Client: How does a binder grip a surface that mixes greasy side chains, exposed backbone and lysine-rich loops? My target is a Rieske domain-containing protein from Bacteroidota.

Target sequence: MITLYDWHKVASPSFDELIAGQLTEVVLGDKTIGLLKKEDAVYAFAAKCPHASGRLCDGWLDAQGRIVCPDHKYRFDPVNGRNTTGEGYKLKTYPVEIREGYIYVGL

Starting minibinder: SKRDEEYARLLKQVIQFADNDFYVDKYDDGYYSMPQKLNALRVTAELARYYFYIKRDFKTYYMLIKIYIKIAAIIAA

Backbone model:
């Protein structure tokens, strides 16, 4: 059997309950995960900023849809986790699947 | 085919896995366990065999070889 990730169901919010454009924090197992719904896709990322552990979900989205950490204003692309300023910090991202209206994250 | 779809799904996941492991996250959220890293090697090797022998997609094969070497280097460090 071929499997790469340990899939966790987000009990709440469901896909429909997730507010588009809003950074939402959930706990899955021992990890804190940020969720973002954009254009009917859901992106999952580590809630801790890779620079200095700032809470990304206390931040905001810029005009280009990048996640802005409130601490030092590092900006991360939610699709691939890359810091678009080229400073080398990269945000860990997780695969997402929508199954029967619920969000599943691969840890 | 159904196998083609599943292996395309796994390919995207392997790419995302390897991309994450390139940067050391000094907080627990960034690390994969040794069993996960070893399993990622196994899955990457299985995909490489599939794309080389079954699909004859050598561009994807070479990408998977690079990913394999990257994960192996992370494990060796």
């Amino acid at each position: 059997m071929i499997t790469l990730y340990d899939w966790h169901k987000v009990a709440s919010p469901s896909f429909d309950e997730l507010i588009a454009g809003q950074l939402t924090e959930v706990v899955l197992g021992d990890k804190t995960i940020g969720l973002l719904k954009k254009e009917d896709a859901v992106y999952a990322f580590a809630a801790k900023c890779p620079h200095a552990s700032g809470r990304l979900c206390d931040g905001w989205l810029d005009a280009q849809g990048r996640i802005v950490c409130p601490d030092h204003k590092y900006r991360f692309d939610p699709v691939n986790g890359r810091n678009t300023t080229g400073e080398g910090y990269k945000l860990k991202t997780y695969p997402v699947e929508i199954r029967e209206g619920y969000i599943y994250v691969g840890l | 085919s159904k196998r083609d779809e599943e292996y395309a799904r796994l390919l995207k996941q392997v790419i995302q896995f390897a991309d994450n492991d390139f940067y050391v996250d000094k907080y627990d959220d960034g690390y994969y366990s040794m069993p996960q890293k070893l399993n990622a090697l196994r899955v990457t090797a299985e995909l490489a065999r599939y794309y080389f022998y079954i699909k004859r997609d050598f561009k994807t094969y070479y990408m998977l070889i690079k990913i394999y070497i990257k994960i192996a280097a992370i494990i060796a460090a």

Consultant: It must pair with polar groups as it buries nonpolar ones, here using two helices and the loop between them. Every structure and outcome we discuss is computed, not measured. Each mutant is built on and compared with the template, the best design so far.

Client: What does G30Y do in the binder's loop?

Consultant: It is computed to be favorable and becomes the template. Gly30 only grazes target Lys92, whereas tyrosine lies against target Ala46, Pro50, Leu91 and Lys92 and hydrogen-bonds to the Lys48 backbone. A ring with a polar tip seems to suit this mixed patch.

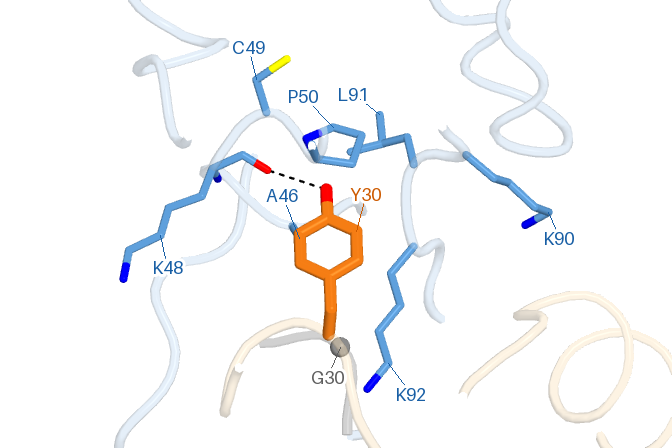
G30Y near target Ala46, Pro50 and Lys92, with the old side chain gray, the new orange and target residues blue. The close-ups each come from a single predicted structure, whose polar contacts are dashed; the text counts only contacts that most of the models share.

Client: And F22S with Y30W, both in the loop?

Consultant: The pair is computed to be unfavorable. Binder position 22 has no lasting target contact either way, and tryptophan loses tyrosine's contacts. The larger ring may fit poorly, though F22S could contribute.

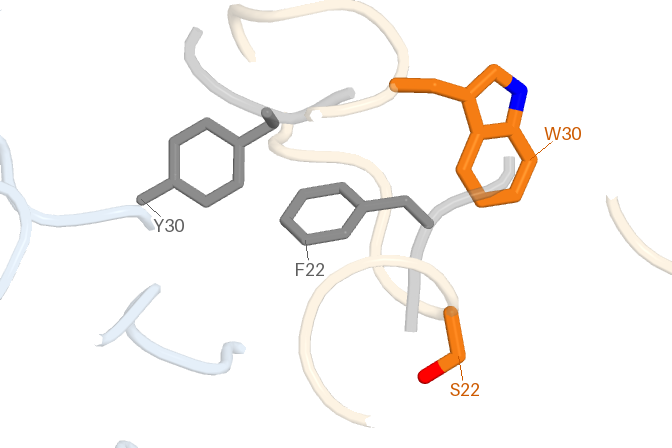
Y30W and F22S, with the old binder overlaid on the new pose.

Client: What about L10M and F17H in the first helix, plus Y30N?

Consultant: This mutant is computed to be unfavorable. Met10 reaches beyond target Ile2 to Thr3 and Leu4, but His17 loses the packing against target Tyr5. Asn30 hydrogen-bonds to target Lys92 and Tyr94 while abandoning Ala46, Pro50 and Leu91. Lost aromatic packing plausibly outweighs the gains.

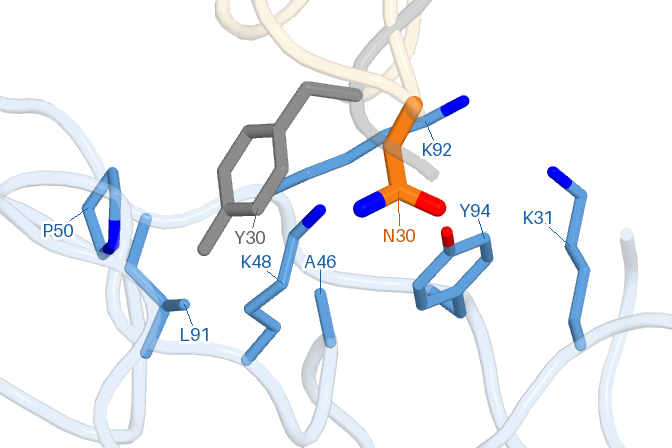
Y30N near target Ala46, Lys92 and Tyr94.

Client: How does V43M fare in the second helix?

Consultant: It is computed to be unfavorable. Valine touches target Ile2, and methionine adds Thr3 and Leu4. However, binder Tyr7 and Leu10 lose target Ile2, and binder Val14 loses Leu4, so the longer chain may displace its neighbors.

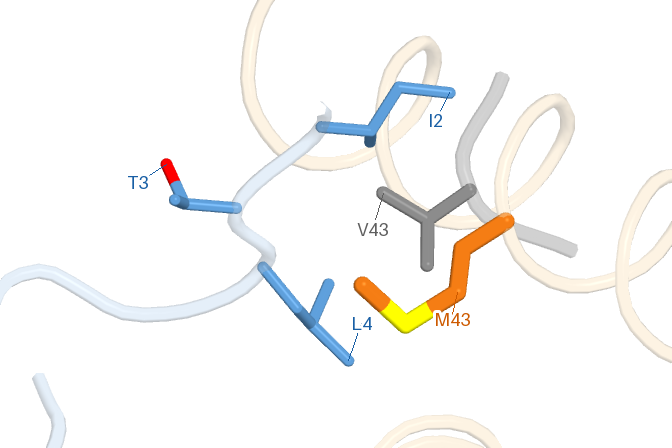
V43M beside target Ile2, Thr3 and Leu4.

Client: D28W in the loop with N39Y in the second helix?

Consultant: Together they are computed to be strongly unfavorable, with no reliable bound arrangement. Binder Asp28 has no stable contact to lose, but Asn39 hydrogen-bonds to the target's Thr3 backbone. Crowding by either ring is possible, though unproven.

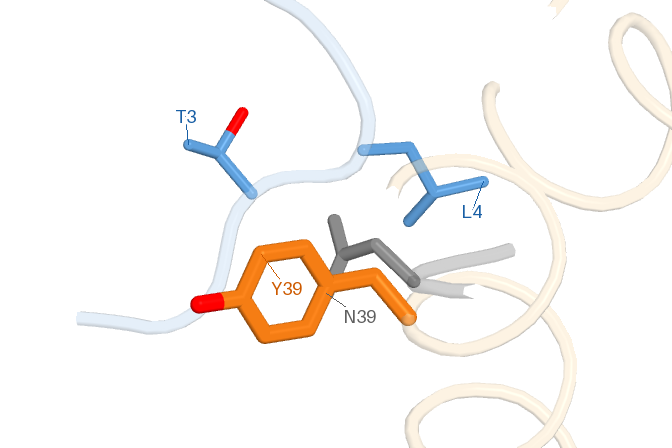
N39Y with target Thr3 and Leu4.

Client: What of R9N in the first helix, with D29S and Y32R in the loop?

Consultant: The computed effect is very unfavorable, and the binder's placement becomes uncertain. In the template, Arg9 and Asp29 form salt bridges with target Glu97 and Lys48, and Tyr32 rests on target Lys92. Removing both bridges while putting arginine near lysine probably spoils the charge match.

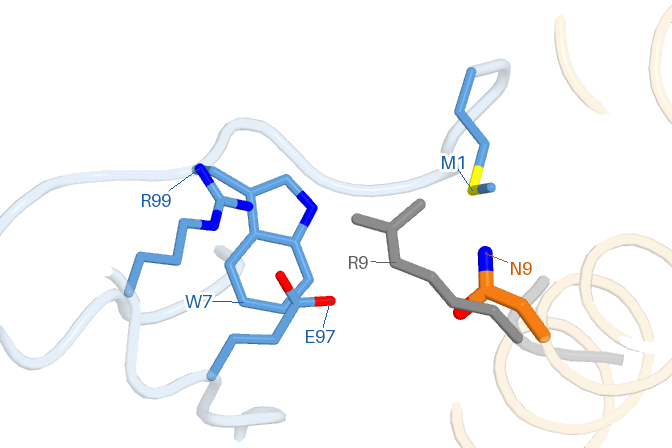
R9N with target Glu97 and Arg99.

Client: And L10M with D19N, both in the first helix?

Consultant: That combination is computed to be strongly unfavorable. Leu10's packing against target Ile2 dwindles to a light touch. Asn19 trades aspartate's salt bridge with target Arg82 for hydrogen bonds to Asn80 and Lys90. This basic patch may need a negative charge, but the mutations aren't separated.

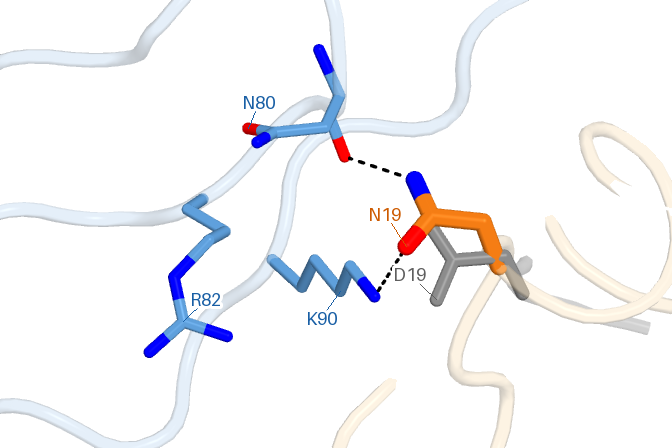
D19N near target Asn80, Arg82 and Lys90.

Client: How about V14M in the first helix and Y27D in the loop?

Consultant: They are computed to be favorable, and both enter the template. Met14 packs against target Leu4, as valine does. Asp27 replaces a disengaged tyrosine and forms a salt bridge with target Lys48. Either charge pairing or a snugger nonpolar fit could be responsible.

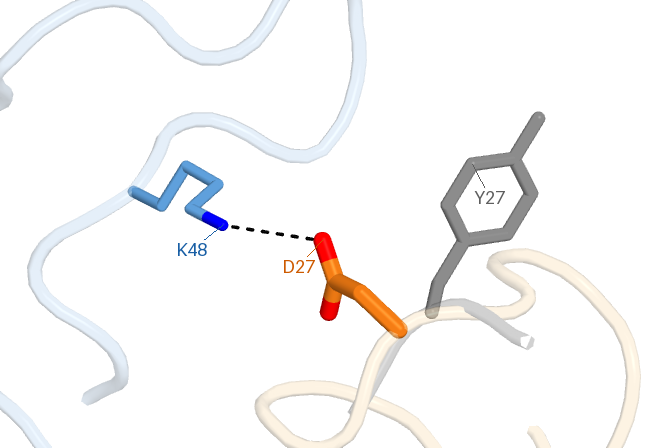
Y27D beside target Lys48.

Client: What happens with R9I and Q16V in the first helix, plus D28Y?

Consultant: The result is computed to be very unfavorable. Ile9 loses the bridge to target Glu97. Gln16 hydrogen-bonds to target Thr93 and the Tyr94 backbone and lies against Tyr94 and Pro95, whereas valine merely brushes Tyr5 and Thr93. Tyr28 drops a backbone hydrogen bond to target Lys31. Losing these polar links likely matters.

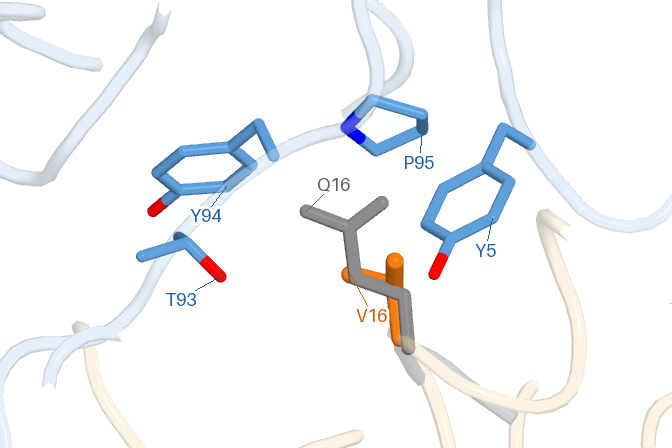
Q16V near target Thr93, Tyr94 and Pro95.

Client: And D29E alone?

Consultant: It is computed to be about neutral, so the template keeps Asp29. Both acids form a salt bridge with target Lys48 and a backbone hydrogen bond to Tyr94, suggesting that some extra length is tolerated.

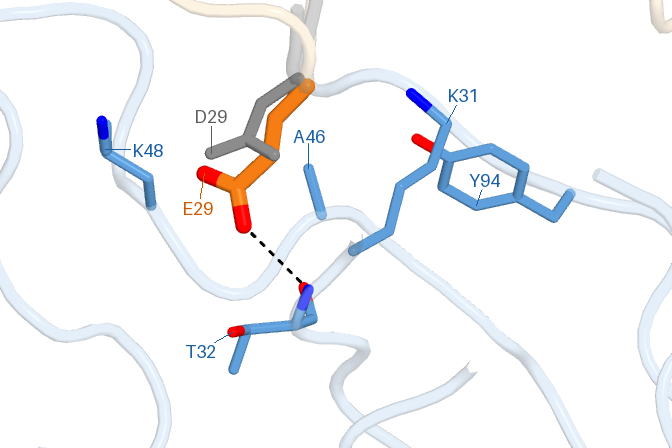
D29E near target Lys48 and Tyr94.

Client: What about R3E in the first helix, D28S in the loop and T44I in the second helix?

Consultant: This trio is computed to be favorable and is carried forward. None of the new residues holds a target contact, so the explanation is tentative. Ser28 removes a negative charge near target Asp30, possibly easing repulsion. Binder Tyr30 also gains packing against target Lys31 and switches its hydrogen bond from the Lys48 backbone to that of Thr32.

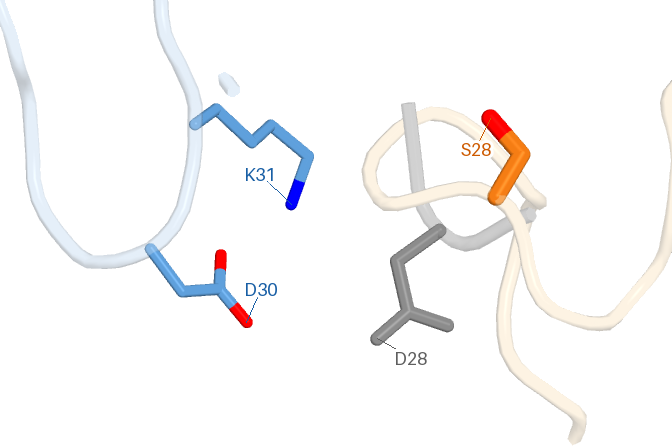
D28S near target Asp30 and Lys31.

Client: What does Y30G do in this template?

Consultant: The reversal is computed to be unfavorable. Glycine keeps the backbone hydrogen bond to target Lys92 but loses the packing against Lys31, Thr32, Ala46 and Lys48, along with bonds to the Thr32 and Ala47 backbones. As a single mutation, it points to the tyrosine side chain's value.

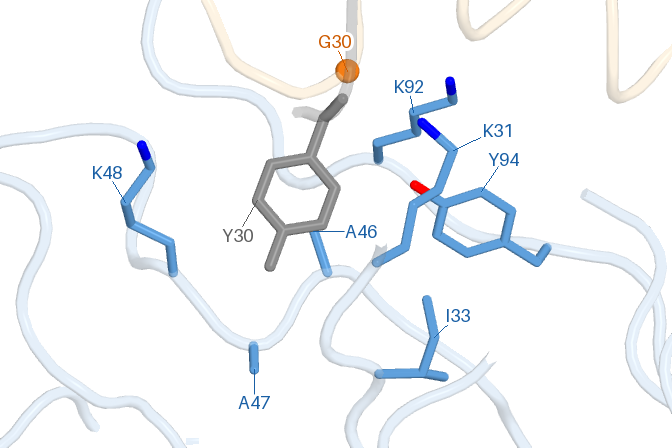
Y30G near target Lys31, Ala46, Lys48 and Lys92.

Client: And F17V with V43F, one in each helix?

Consultant: The swap is computed to be strongly unfavorable, and no trustworthy complex emerges. In the template, Phe17 covers target Leu4 and Tyr5, while Val43 meets Ile2 and Leu4. Both positions stay hydrophobic, so where the bulk sits presumably matters.

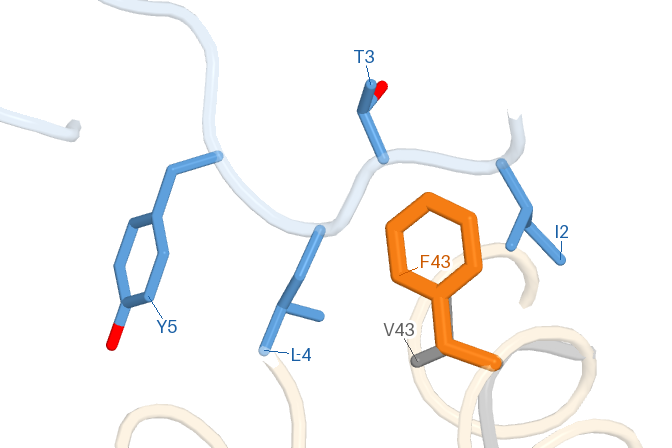
V43F overlaid on the earlier pose, with target Ile2, Thr3, Leu4 and Tyr5.

Client: How do Y32S, N39W and V43K fare?

Consultant: They are computed to be very unfavorable, leaving the docking unresolved. The original residues contact target Lys92, the Thr3 backbone, and Ile2 with Leu4, respectively. Lysine may pay a penalty for leaving water to enter a greasy patch, and tryptophan may crowd the backbone.

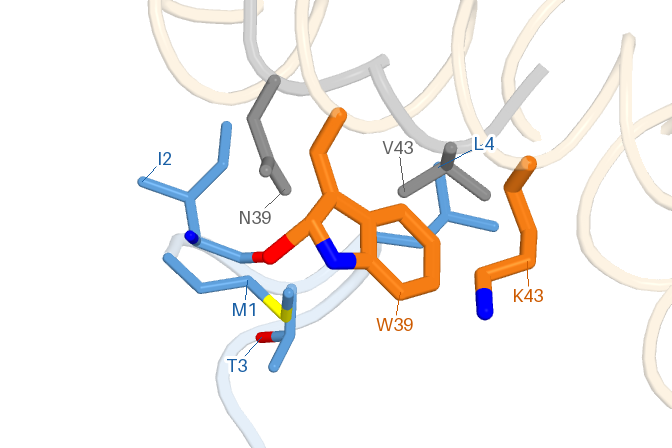
N39W and V43K with target Ile2, Thr3 and Leu4.

Client: What about Y32D with N39S?

Consultant: This pair is computed to be favorable and joins the template. Asp32 replaces ring packing against target Lys92 with a salt bridge, while Ser39 gives up the hydrogen bond to the target's Thr3 backbone. Binder Tyr23 now rests on Lys92, so that lysine has partners for both its charge and its hydrocarbon stem, which may explain the gain.

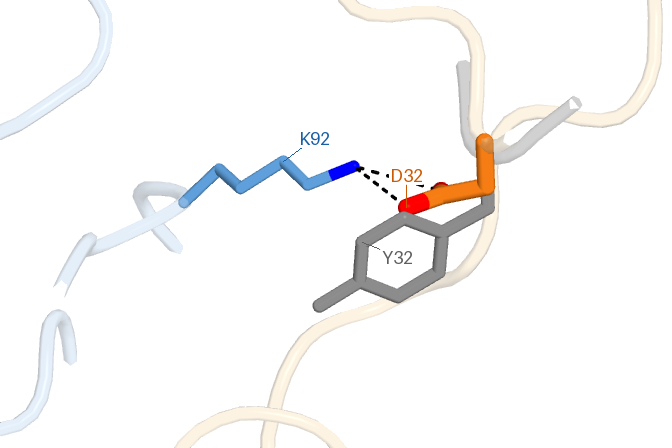
Y32D beside target Lys92.

Client: And Q16E in the first helix with Y23F in the loop?

Consultant: Their computed effect is strongly unfavorable. The binder shifts: position 16 loses target Thr93, Tyr94 and Pro95, position 23 loses Lys92, and binder Asp19 releases target Lys90. Glutamate cannot donate hydrogen bonds as glutamine's amide does, a plausible cause, although the missing tyrosine hydroxyl could also matter.

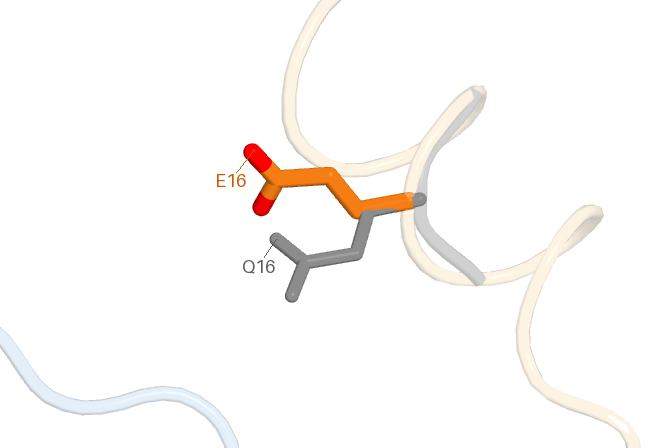
Q16E, with the old binder overlaid on the new pose.

Client: Which design comes out best overall?

Consultant: The template carrying R3E, V14M, Y27D, D28S, G30Y, Y32D, N39S and T44I. It is computed to be far more favorable than the start, with a confidently predicted interface.

Its sequence: SKEDEEYARLLKQMIQFADNDFYVDKDSDYYDSMPQKLSALRVIAELARYYFYIKRDFKTYYMLIKIYIKIAAIIAA

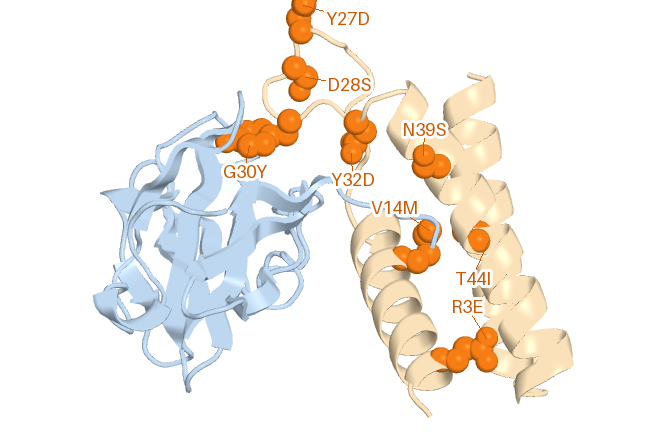
The final complex, with the target pale blue, the binder pale orange and side chains that differ from the start as orange spheres.

Client: So what does this target want from a binder?

Consultant: The predictions favor closely fitted nonpolar side chains over target Ile2, Leu4 and Tyr5, supplied by binder Met14, Phe17 and a compact Val43. They favor tyrosine at binder position 30, which combines packing with hydrogen bonds to the target backbone. Tyr30 and Val43 have the clearest support, from single mutations.

Combined mutations suggest keeping a neutral amide at binder position 16 and matching the target's charges: binder Asp19 with Arg82 and Lys90, either acid at 29 with Lys48, Asp32 with Lys92, and Arg9 with Glu97. Binder Asp27's bridge is absent from the final model, so its role is less certain. The predictions lean against an acid at binder position 28 near target Asp30, large rings at 39, and extra bulk or charge at 43.